# Minibinder design review: Spi protease inhibitor domain-containing protein

The target is a Spi protease inhibitor domain-containing protein from Bacteroidota.

Target sequence: MRYIYSLSLILLLACSDNGKGALKQENKLKQEAVAVAEKYAMSQLTLPLKNVDASGIIFIGNEQKKYIIDPSKVFTGLINDDEDTDAIVTLTSFRDNYIDMIEQLIIITEEGKLLMIRSVESDMKVLTIRNGIITAKVPTYSRNSPLYNCEACQEIKNYRYINGNLEEVK

Starting binder: MNYAGLSPEERRRRNQRGSALVSTFLAQAKRQGITDDRSMKRLFTKLANAANFEEDEAELLFLYARHEFNEYLKRKAAEAAQ

This is the structural model for those sequences.
Amino acid sequence: MRYIYSLSLILLLACSDNGKGALKQENKLKQEAVAVAEKYAMSQLTLPLKNVDASGIIFIGNEQKKYIIDPSKVFTGLINDDEDTDAIVTLTSFRDNYIDMIEQLIIITEEGKLLMIRSVESDMKVLTIRNGIITAKVPTYSRNSPLYNCEACQEIKNYRYINGNLEEVK
Amino acid sequence: MNYAGLSPEERRRRNQRGSALVSTFLAQAKRQGITDDRSMKRLFTKLANAANFEEDEAELLFLYARHEFNEYLKRKAAEAAQ
Repeated sequence: MRYIYSLSLILLLACSDNGKGALKQENKLKQEAVAVAEKYAMSQLTLPLKNVDASGIIFIGNEQKKYIIDPSKVFTGLINDDEDTDAIVTLTSFRDNYIDMIEQLIIITEEGKLLMIRSVESDMKVLTIRNGIITAKVPTYSRNSPLYNCEACQEIKNYRYINGNLEEVK
Repeated sequence: MNYAGLSPEERRRRNQRGSALVSTFLAQAKRQGITDDRSMKRLFTKLANAANFEEDEAELLFLYARHEFNEYLKRKAAEAAQ
């Protein structure tokens, strides 16, 4: 009689633990994607130093060039047509107080491991990745225009990663 | 076009505008004796708004400018301890 009640209590405790697994897995994936981006940034520099500020912003640089990674702006979702969740990390470099390059790092999960497969130079700001569609806010061209710094100077665009490239989807 | 790219001339103008904002911030923050994040953000936001920067670009430039100013403060503190 007491033996049966003990088994029932154990089963109830096991069910309550499943609710945290998905959130913990997503956070782990984002941390791993950031680590991949850090390795890439370090590989682009001679004798780089890493620094993390009080807000958690990661700086990787030397005297000539500095990379910035914001861990709070990592996006996850399916990018290729497999079942494993992938990521995009934005990597921005600065030289002499100006933006040198903005890169979107395409990071794919293969066999449980994250691999950076491509860097795309783009000023886009990724908003979501859902069902193979990357949605991003893209600035309009011509920053010399009187309309350059207006809210209507941006477009929402959708992309797929096809044959090694981001291709716009209408 | 699948993703946005700036022409070389547009990139140069963005760089000129951004560099001017960061340099002005650093000079004024030093002159005013600013040491805290709230004051840094207040000053930077005022300068960026006055120059009509887009919010996303201003946010990115602030991350860099704050980092550079905090490194300056660290150097000044180390010099004072000698």

Nothing here is measured; all structures and outcomes are computational predictions.

## 1. Glu68Tyr

Predicted binding strength for the Glu68Tyr variant is far lower than for the parent sequence. In binder helix 3, Glu68 forms a salt bridge with target Lys66, whereas tyrosine only grazes target Asn97, and the binder repositions. Losing the charge pair is a plausible cause.

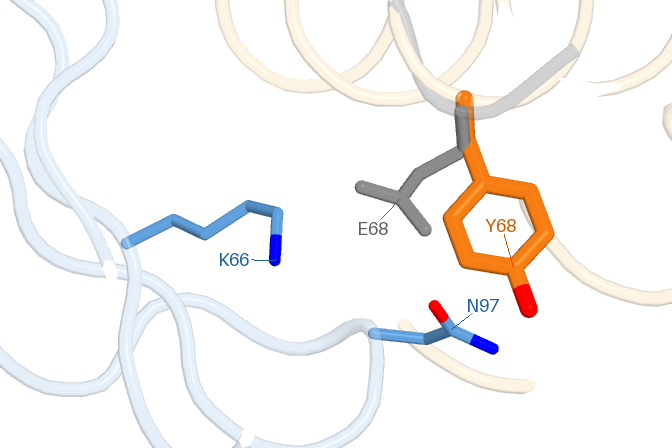
Glu68Tyr, with the old side chain gray, the new one orange, and target Lys66 and Asn97 blue. The close-ups each come from a single predicted structure, whose polar contacts are dashed; the discussion ignores those that don't recur across predictions.

## 2. Glu10Arg/Asn52Arg/Glu54Arg

All told, the Glu10Arg/Asn52Arg/Glu54Arg variant is predicted to bind much like the parent sequence. Binder Arg10 and Arg52 make little contact, while loop residue 54 trades a hydrogen bond to target Gln154 for one to Tyr148 and added packing. The binder moves and its Asp56 loses its salt bridges, so gains and losses may cancel.

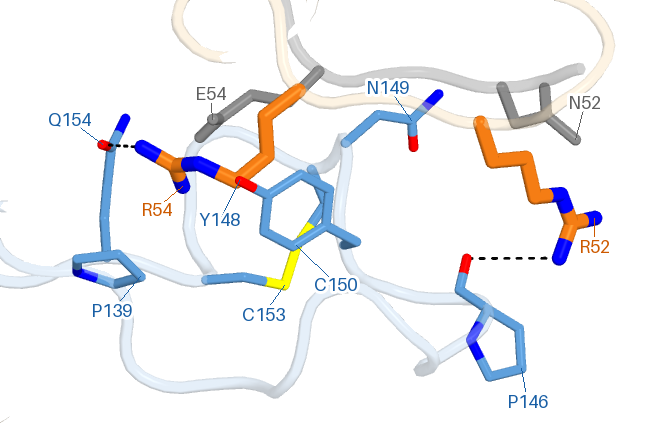
Glu54Arg and Asn52Arg with target Pro139, Tyr148, Asn149 and Gln154.

## 3. Glu68Gln

The Glu68Gln variant is expected to bind less avidly than the parent sequence. Glutamine keeps glutamate's size but cannot form the salt bridge to target Lys66, and the binder again shifts. Both neutral replacements lose ground, suggesting that the negative charge matters here.

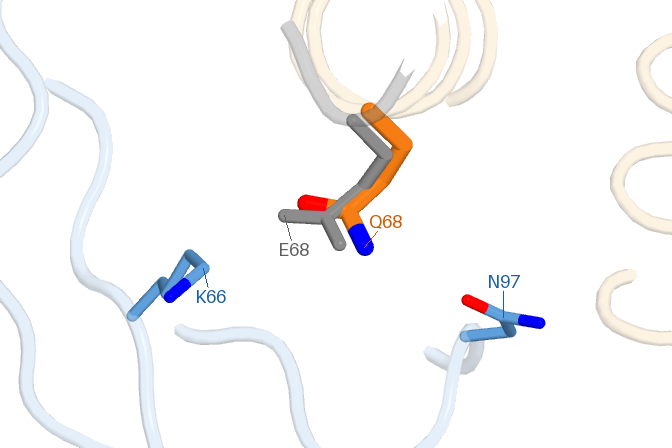
Glu68Gln with target Lys66 and Asn97.

## 4. Ala4Tyr/Asn15Tyr/Glu54Arg

With Ala4Tyr/Asn15Tyr/Glu54Arg, the modelled binder may well bind about as before. Its Tyr4 hardly reaches the target, and Tyr15 in helix 1 rests on target Tyr98 as asparagine does. Binder Arg54 again lies against target Pro139 and Tyr148, but the hydrogen bond to target Gln154 disappears and the binder resettles.

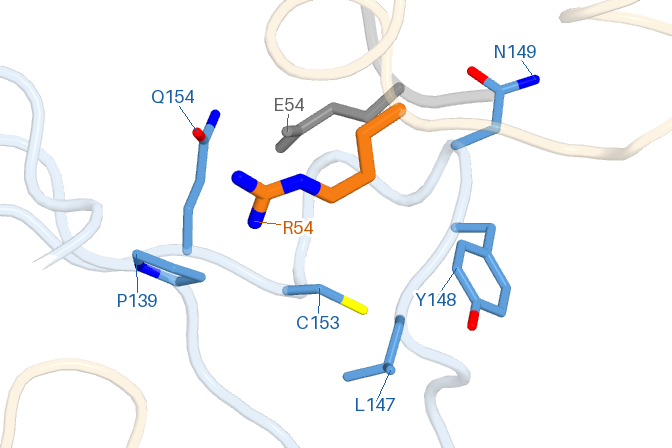
Glu54Arg with target Pro139, Tyr148 and Gln154.

## 5. Leu60Asn

Once Leu60Asn is introduced, the predicted interaction weakens sharply. Leu60 in binder helix 3 sits against target Thr92 and Phe94, while asparagine only brushes the latter. A polar amide is costly to strip of water and probably suits this largely hydrophobic patch poorly.

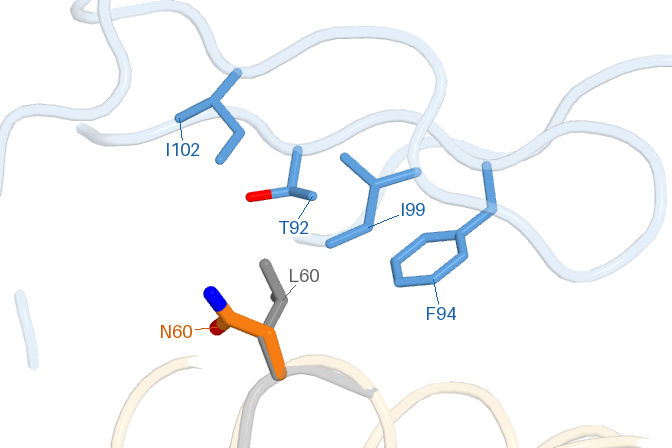
Leu60Asn with target Thr92, Phe94, Ile99 and Ile102.

## 6. Ser23Thr/Leu63Ile/Glu71Val

Computed binding strength for the Ser23Thr/Leu63Ile/Glu71Val variant seems level with the parent sequence. In binder helix 3, Ile63 extends hydrophobic contact from target Ile57 to Phe59 and Ile68. Binder positions 23 and 71 lose their respective hydrogen bonds to target Asn97 and Asn51, possibly offsetting that gain.

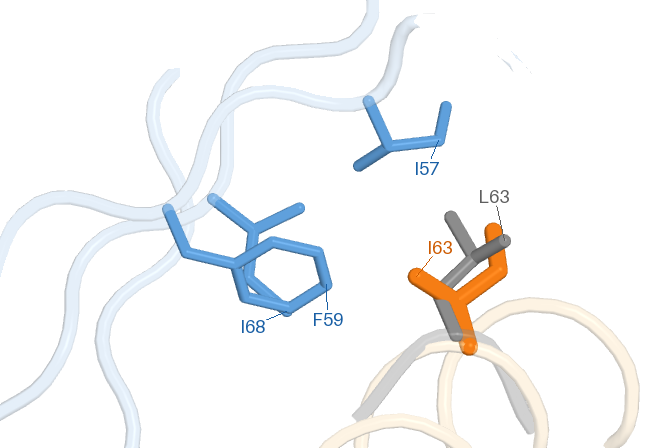
Leu63Ile with target Ile57, Phe59 and Ile68.

## 7. Leu26Tyr

All told, the Leu26Tyr variant shows no clear change in predicted binding. Either side chain in binder helix 1 merely skims target Asn97, so the ring adds little. The salt bridge from binder Glu57 to target Arg143 disappears, suggesting it is dispensable.

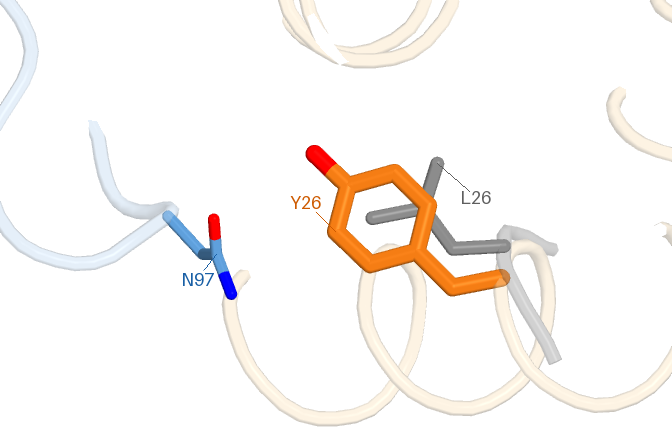
Leu26Tyr with target Asn97.

## 8. Met1His/Glu10Asp/Phe53His

The Met1His/Glu10Asp/Phe53His variant is predicted to bind more avidly than the parent sequence, and all three edits carry forward. In binder helix 1, Glu10 leans on target Ser142; the shorter Asp10 hydrogen-bonds to target Tyr141 and nestles against it and Leu147. Nearby, binder Leu6 gains packing and a backbone hydrogen bond to target Asp123.

Binder loop positions 1 and 53 make little or no contact before or after. The contacts point toward Asp10, but no edit is isolated.

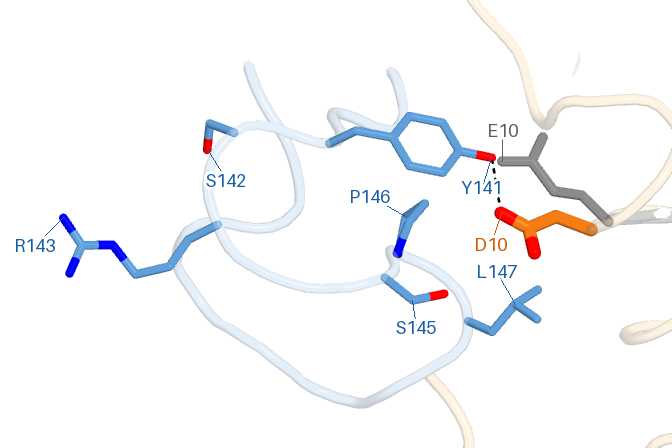
Glu10Asp with target Tyr141, Ser142 and Leu147.

## 9. Asp10Glu/Arg42Lys/His53Phe

With Asp10Glu/Arg42Lys/His53Phe, the binder is expected to bind far less avidly than the new parent sequence. Its Glu10 still meets target Tyr141 but loses the hydrogen bond and the contact with target Leu147. Binder position 42, in helix 2, has no lasting contact either way, so the reversions at 10 and 53 are the likelier cause.

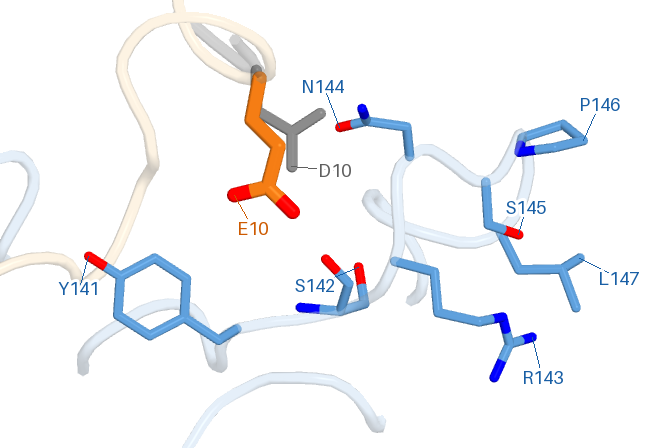
Asp10Glu with target Tyr141, Ser142 and Leu147.

## 10. Val22Ile/Asn52Tyr/Glu55Gln

Once Val22Ile/Asn52Tyr/Glu55Gln is introduced, the computed interaction persists essentially unaltered. Binder Ile22 rests on target Asn97 as valine does, and position 55 loses only a glancing contact. Binder Tyr52 keeps the hydrogen bond to target Asn149, which joins the two backbones and so plausibly tolerates a different side chain.

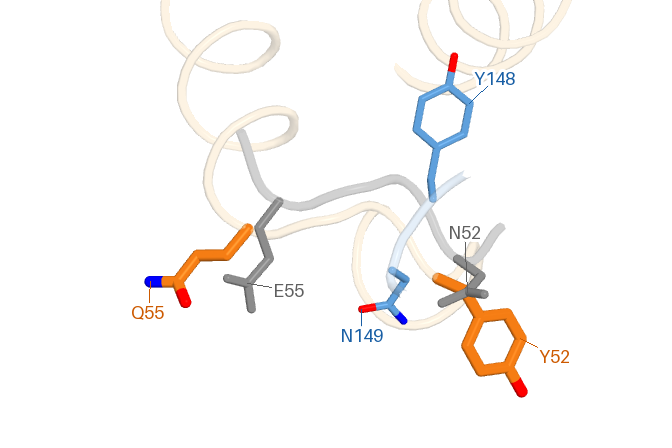
Asn52Tyr and Glu55Gln with target Tyr148 and Asn149.

## 11. Ser7Arg

Predicted binding strength for the Ser7Arg variant is lower than for the parent sequence. The backbone of binder Ser7 hydrogen-bonds to target Tyr141, whereas arginine finds no stable partner. Neighboring Leu6 also lets go of target Asp123 and Leu147, suggesting that the long, charged side chain unsettles the binder's N-terminal loop.

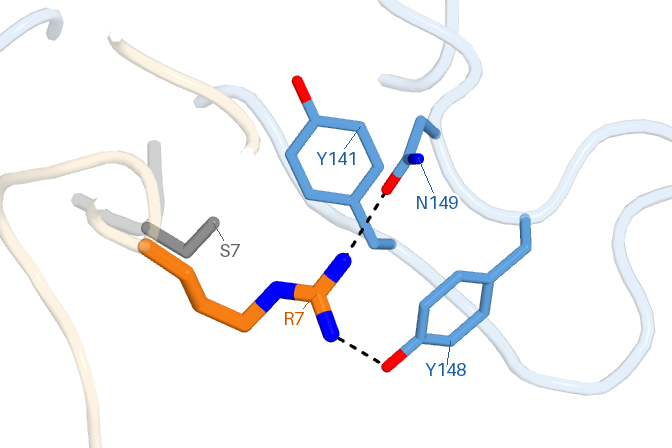
Ser7Arg with target Tyr141, Tyr148 and Asn149.

## 12. Asp10Glu/His53Leu/Tyr72Phe

All told, the Asp10Glu/His53Leu/Tyr72Phe variant is predicted to bind more weakly than the parent sequence. Binder position 10 loses its hold on target Tyr141 and Leu147, while Leu53 stays marginal and Phe72 stays off the interface. This again fits a preference for aspartate, although binder His53 is once more replaced alongside it.

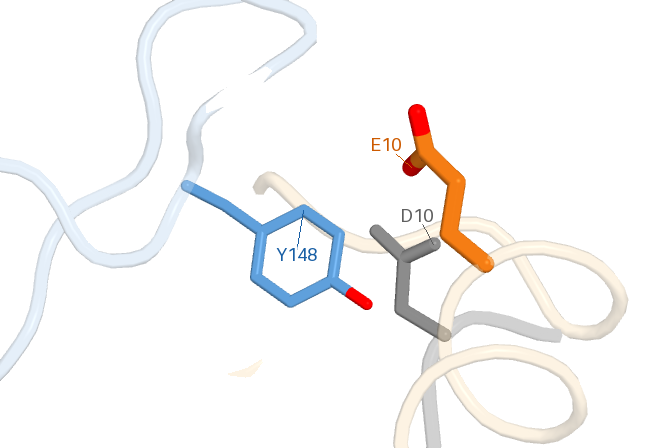
Asp10Glu with target Tyr148, the old binder superimposed on the new pose.

## 13. Arg14Phe/Arg17Gln/Ser19Tyr

The Arg14Phe/Arg17Gln/Ser19Tyr variant is expected to bind less avidly than the parent sequence. Binder helix 1 gives up Arg14's salt bridge to target Asp123 and Arg17's contact with target Tyr148. In the shifted complex, binder Phe14 meets target Leu147, and binder Tyr19 meets target Asp96 and Asn97. This packing apparently fails to compensate, though no single edit can be blamed.

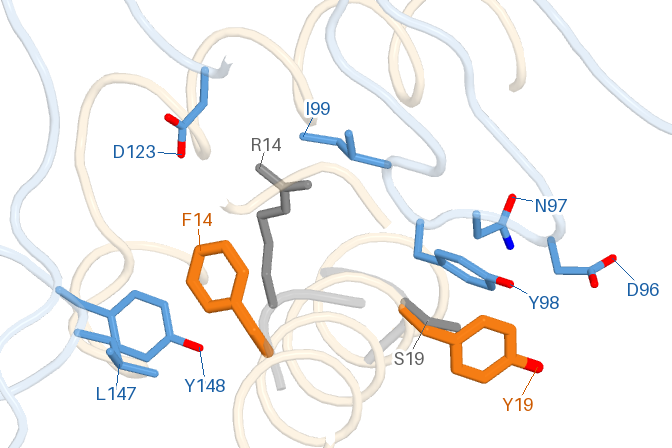
Arg14Phe and Ser19Tyr with target Asp96, Asn97, Asp123 and Leu147.

## 14. Gly18Gln

With Gly18Gln, the binder is predicted to bind more avidly, and the edit joins the parent sequence. Gly18 in binder helix 1 scarcely reaches target Asn97; glutamine lies against target Tyr98 and Ile99 and hydrogen-bonds to the Ile99 backbone. Filling this space with an amide probably explains the gain. The binder also repositions, its Tyr3 moving from target Val120 and Leu166 to Ile99 and Asp123.

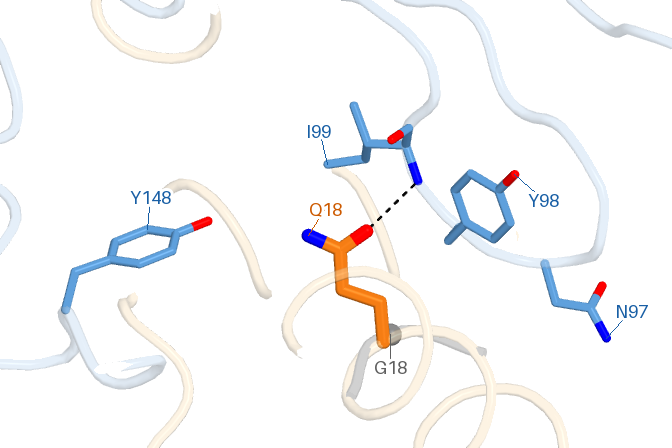
Gly18Gln with target Asn97, Tyr98 and Ile99.

## 15. His1Val/Gln18Asn/Asp56Asn

Once His1Val/Gln18Asn/Asp56Asn is introduced, the modelled interaction stays about as strong. Binder Val1 picks up contact with target Pro146, and binder Asn18 retains the hydrogen bond to the target's Ile99 backbone. In binder helix 3, Asn56 touches target Lys125 but forfeits the salt bridges to it and Lys137, which are either unimportant or compensated.

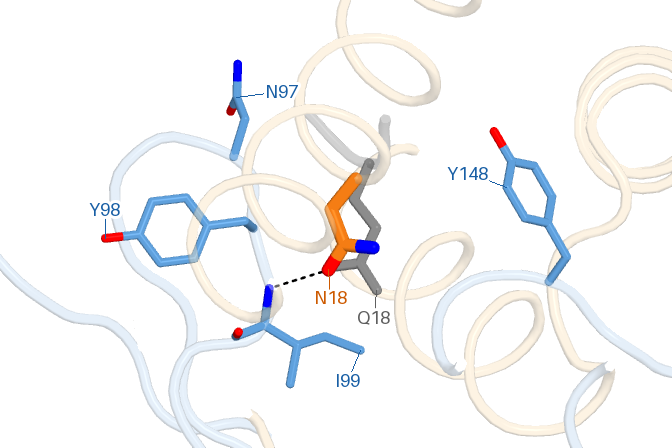
Gln18Asn with target Asn97, Tyr98 and Ile99.

## 16. Gln18Asn

Computed binding strength for the Gln18Asn variant seems level with the parent sequence, which keeps Gln18. The shorter amide loses packing against target Ile99 but preserves the hydrogen bond to its backbone and the contact with target Tyr98. Those shared interactions appear sufficient.

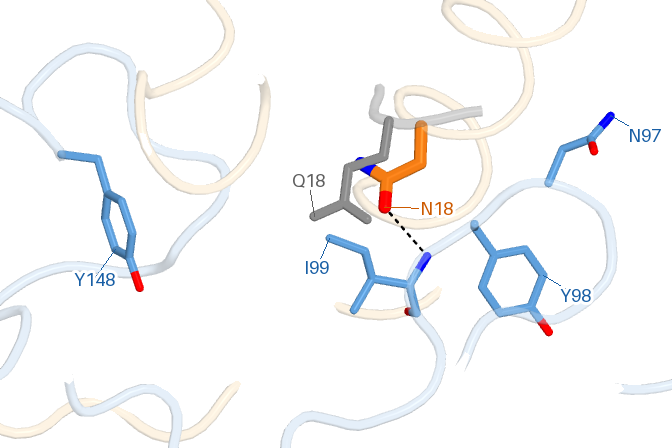
Gln18Asn with target Asn97, Tyr98, Ile99 and Tyr148.

## The final design and what the target wants

The best design is variant 14, carrying Met1His/Glu10Asp/Gly18Gln/Phe53His. It is predicted to bind far better than the starting binder, with a confidently modelled interface.

Final sequence: HNYAGLSPEDRRRRNQRQSALVSTFLAQAKRQGITDDRSMKRLFTKLANAANHEEDEAELLFLYARHEFNEYLKRKAAEAAQ

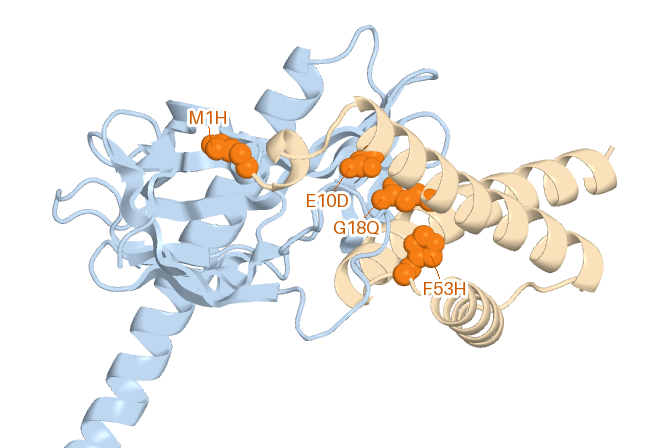
The final complex, with the target pale blue, the binder pale orange and side chains that differ from the start as orange spheres.

In binder helix 3, the predictions favor a hydrophobic Leu60, which ends up against target Thr92 and Ile99, and an acidic Glu68 opposite target Lys66. In helix 1, they favor glutamine or asparagine at 18, reaching target Tyr98 and the Ile99 backbone. Single edits support all three preferences.

Grouped edits more tentatively favor binder Asp10 together with His53, and keeping Arg14, Arg17 and Ser19, although of these only Ser19 makes a firm contact in the final model. Binder position 63 seems to accept leucine or isoleucine against target Ile57. The binder's aromatic Tyr64 and His67 and charged Glu59 and Arg66 also line the interface but remain untested.

The predictions argue against making binder position 60 polar, neutralizing 68 or placing arginine at 7. Extra bulk at 4, 15, 26, 52 or 54 brings no evident benefit in the variants tried.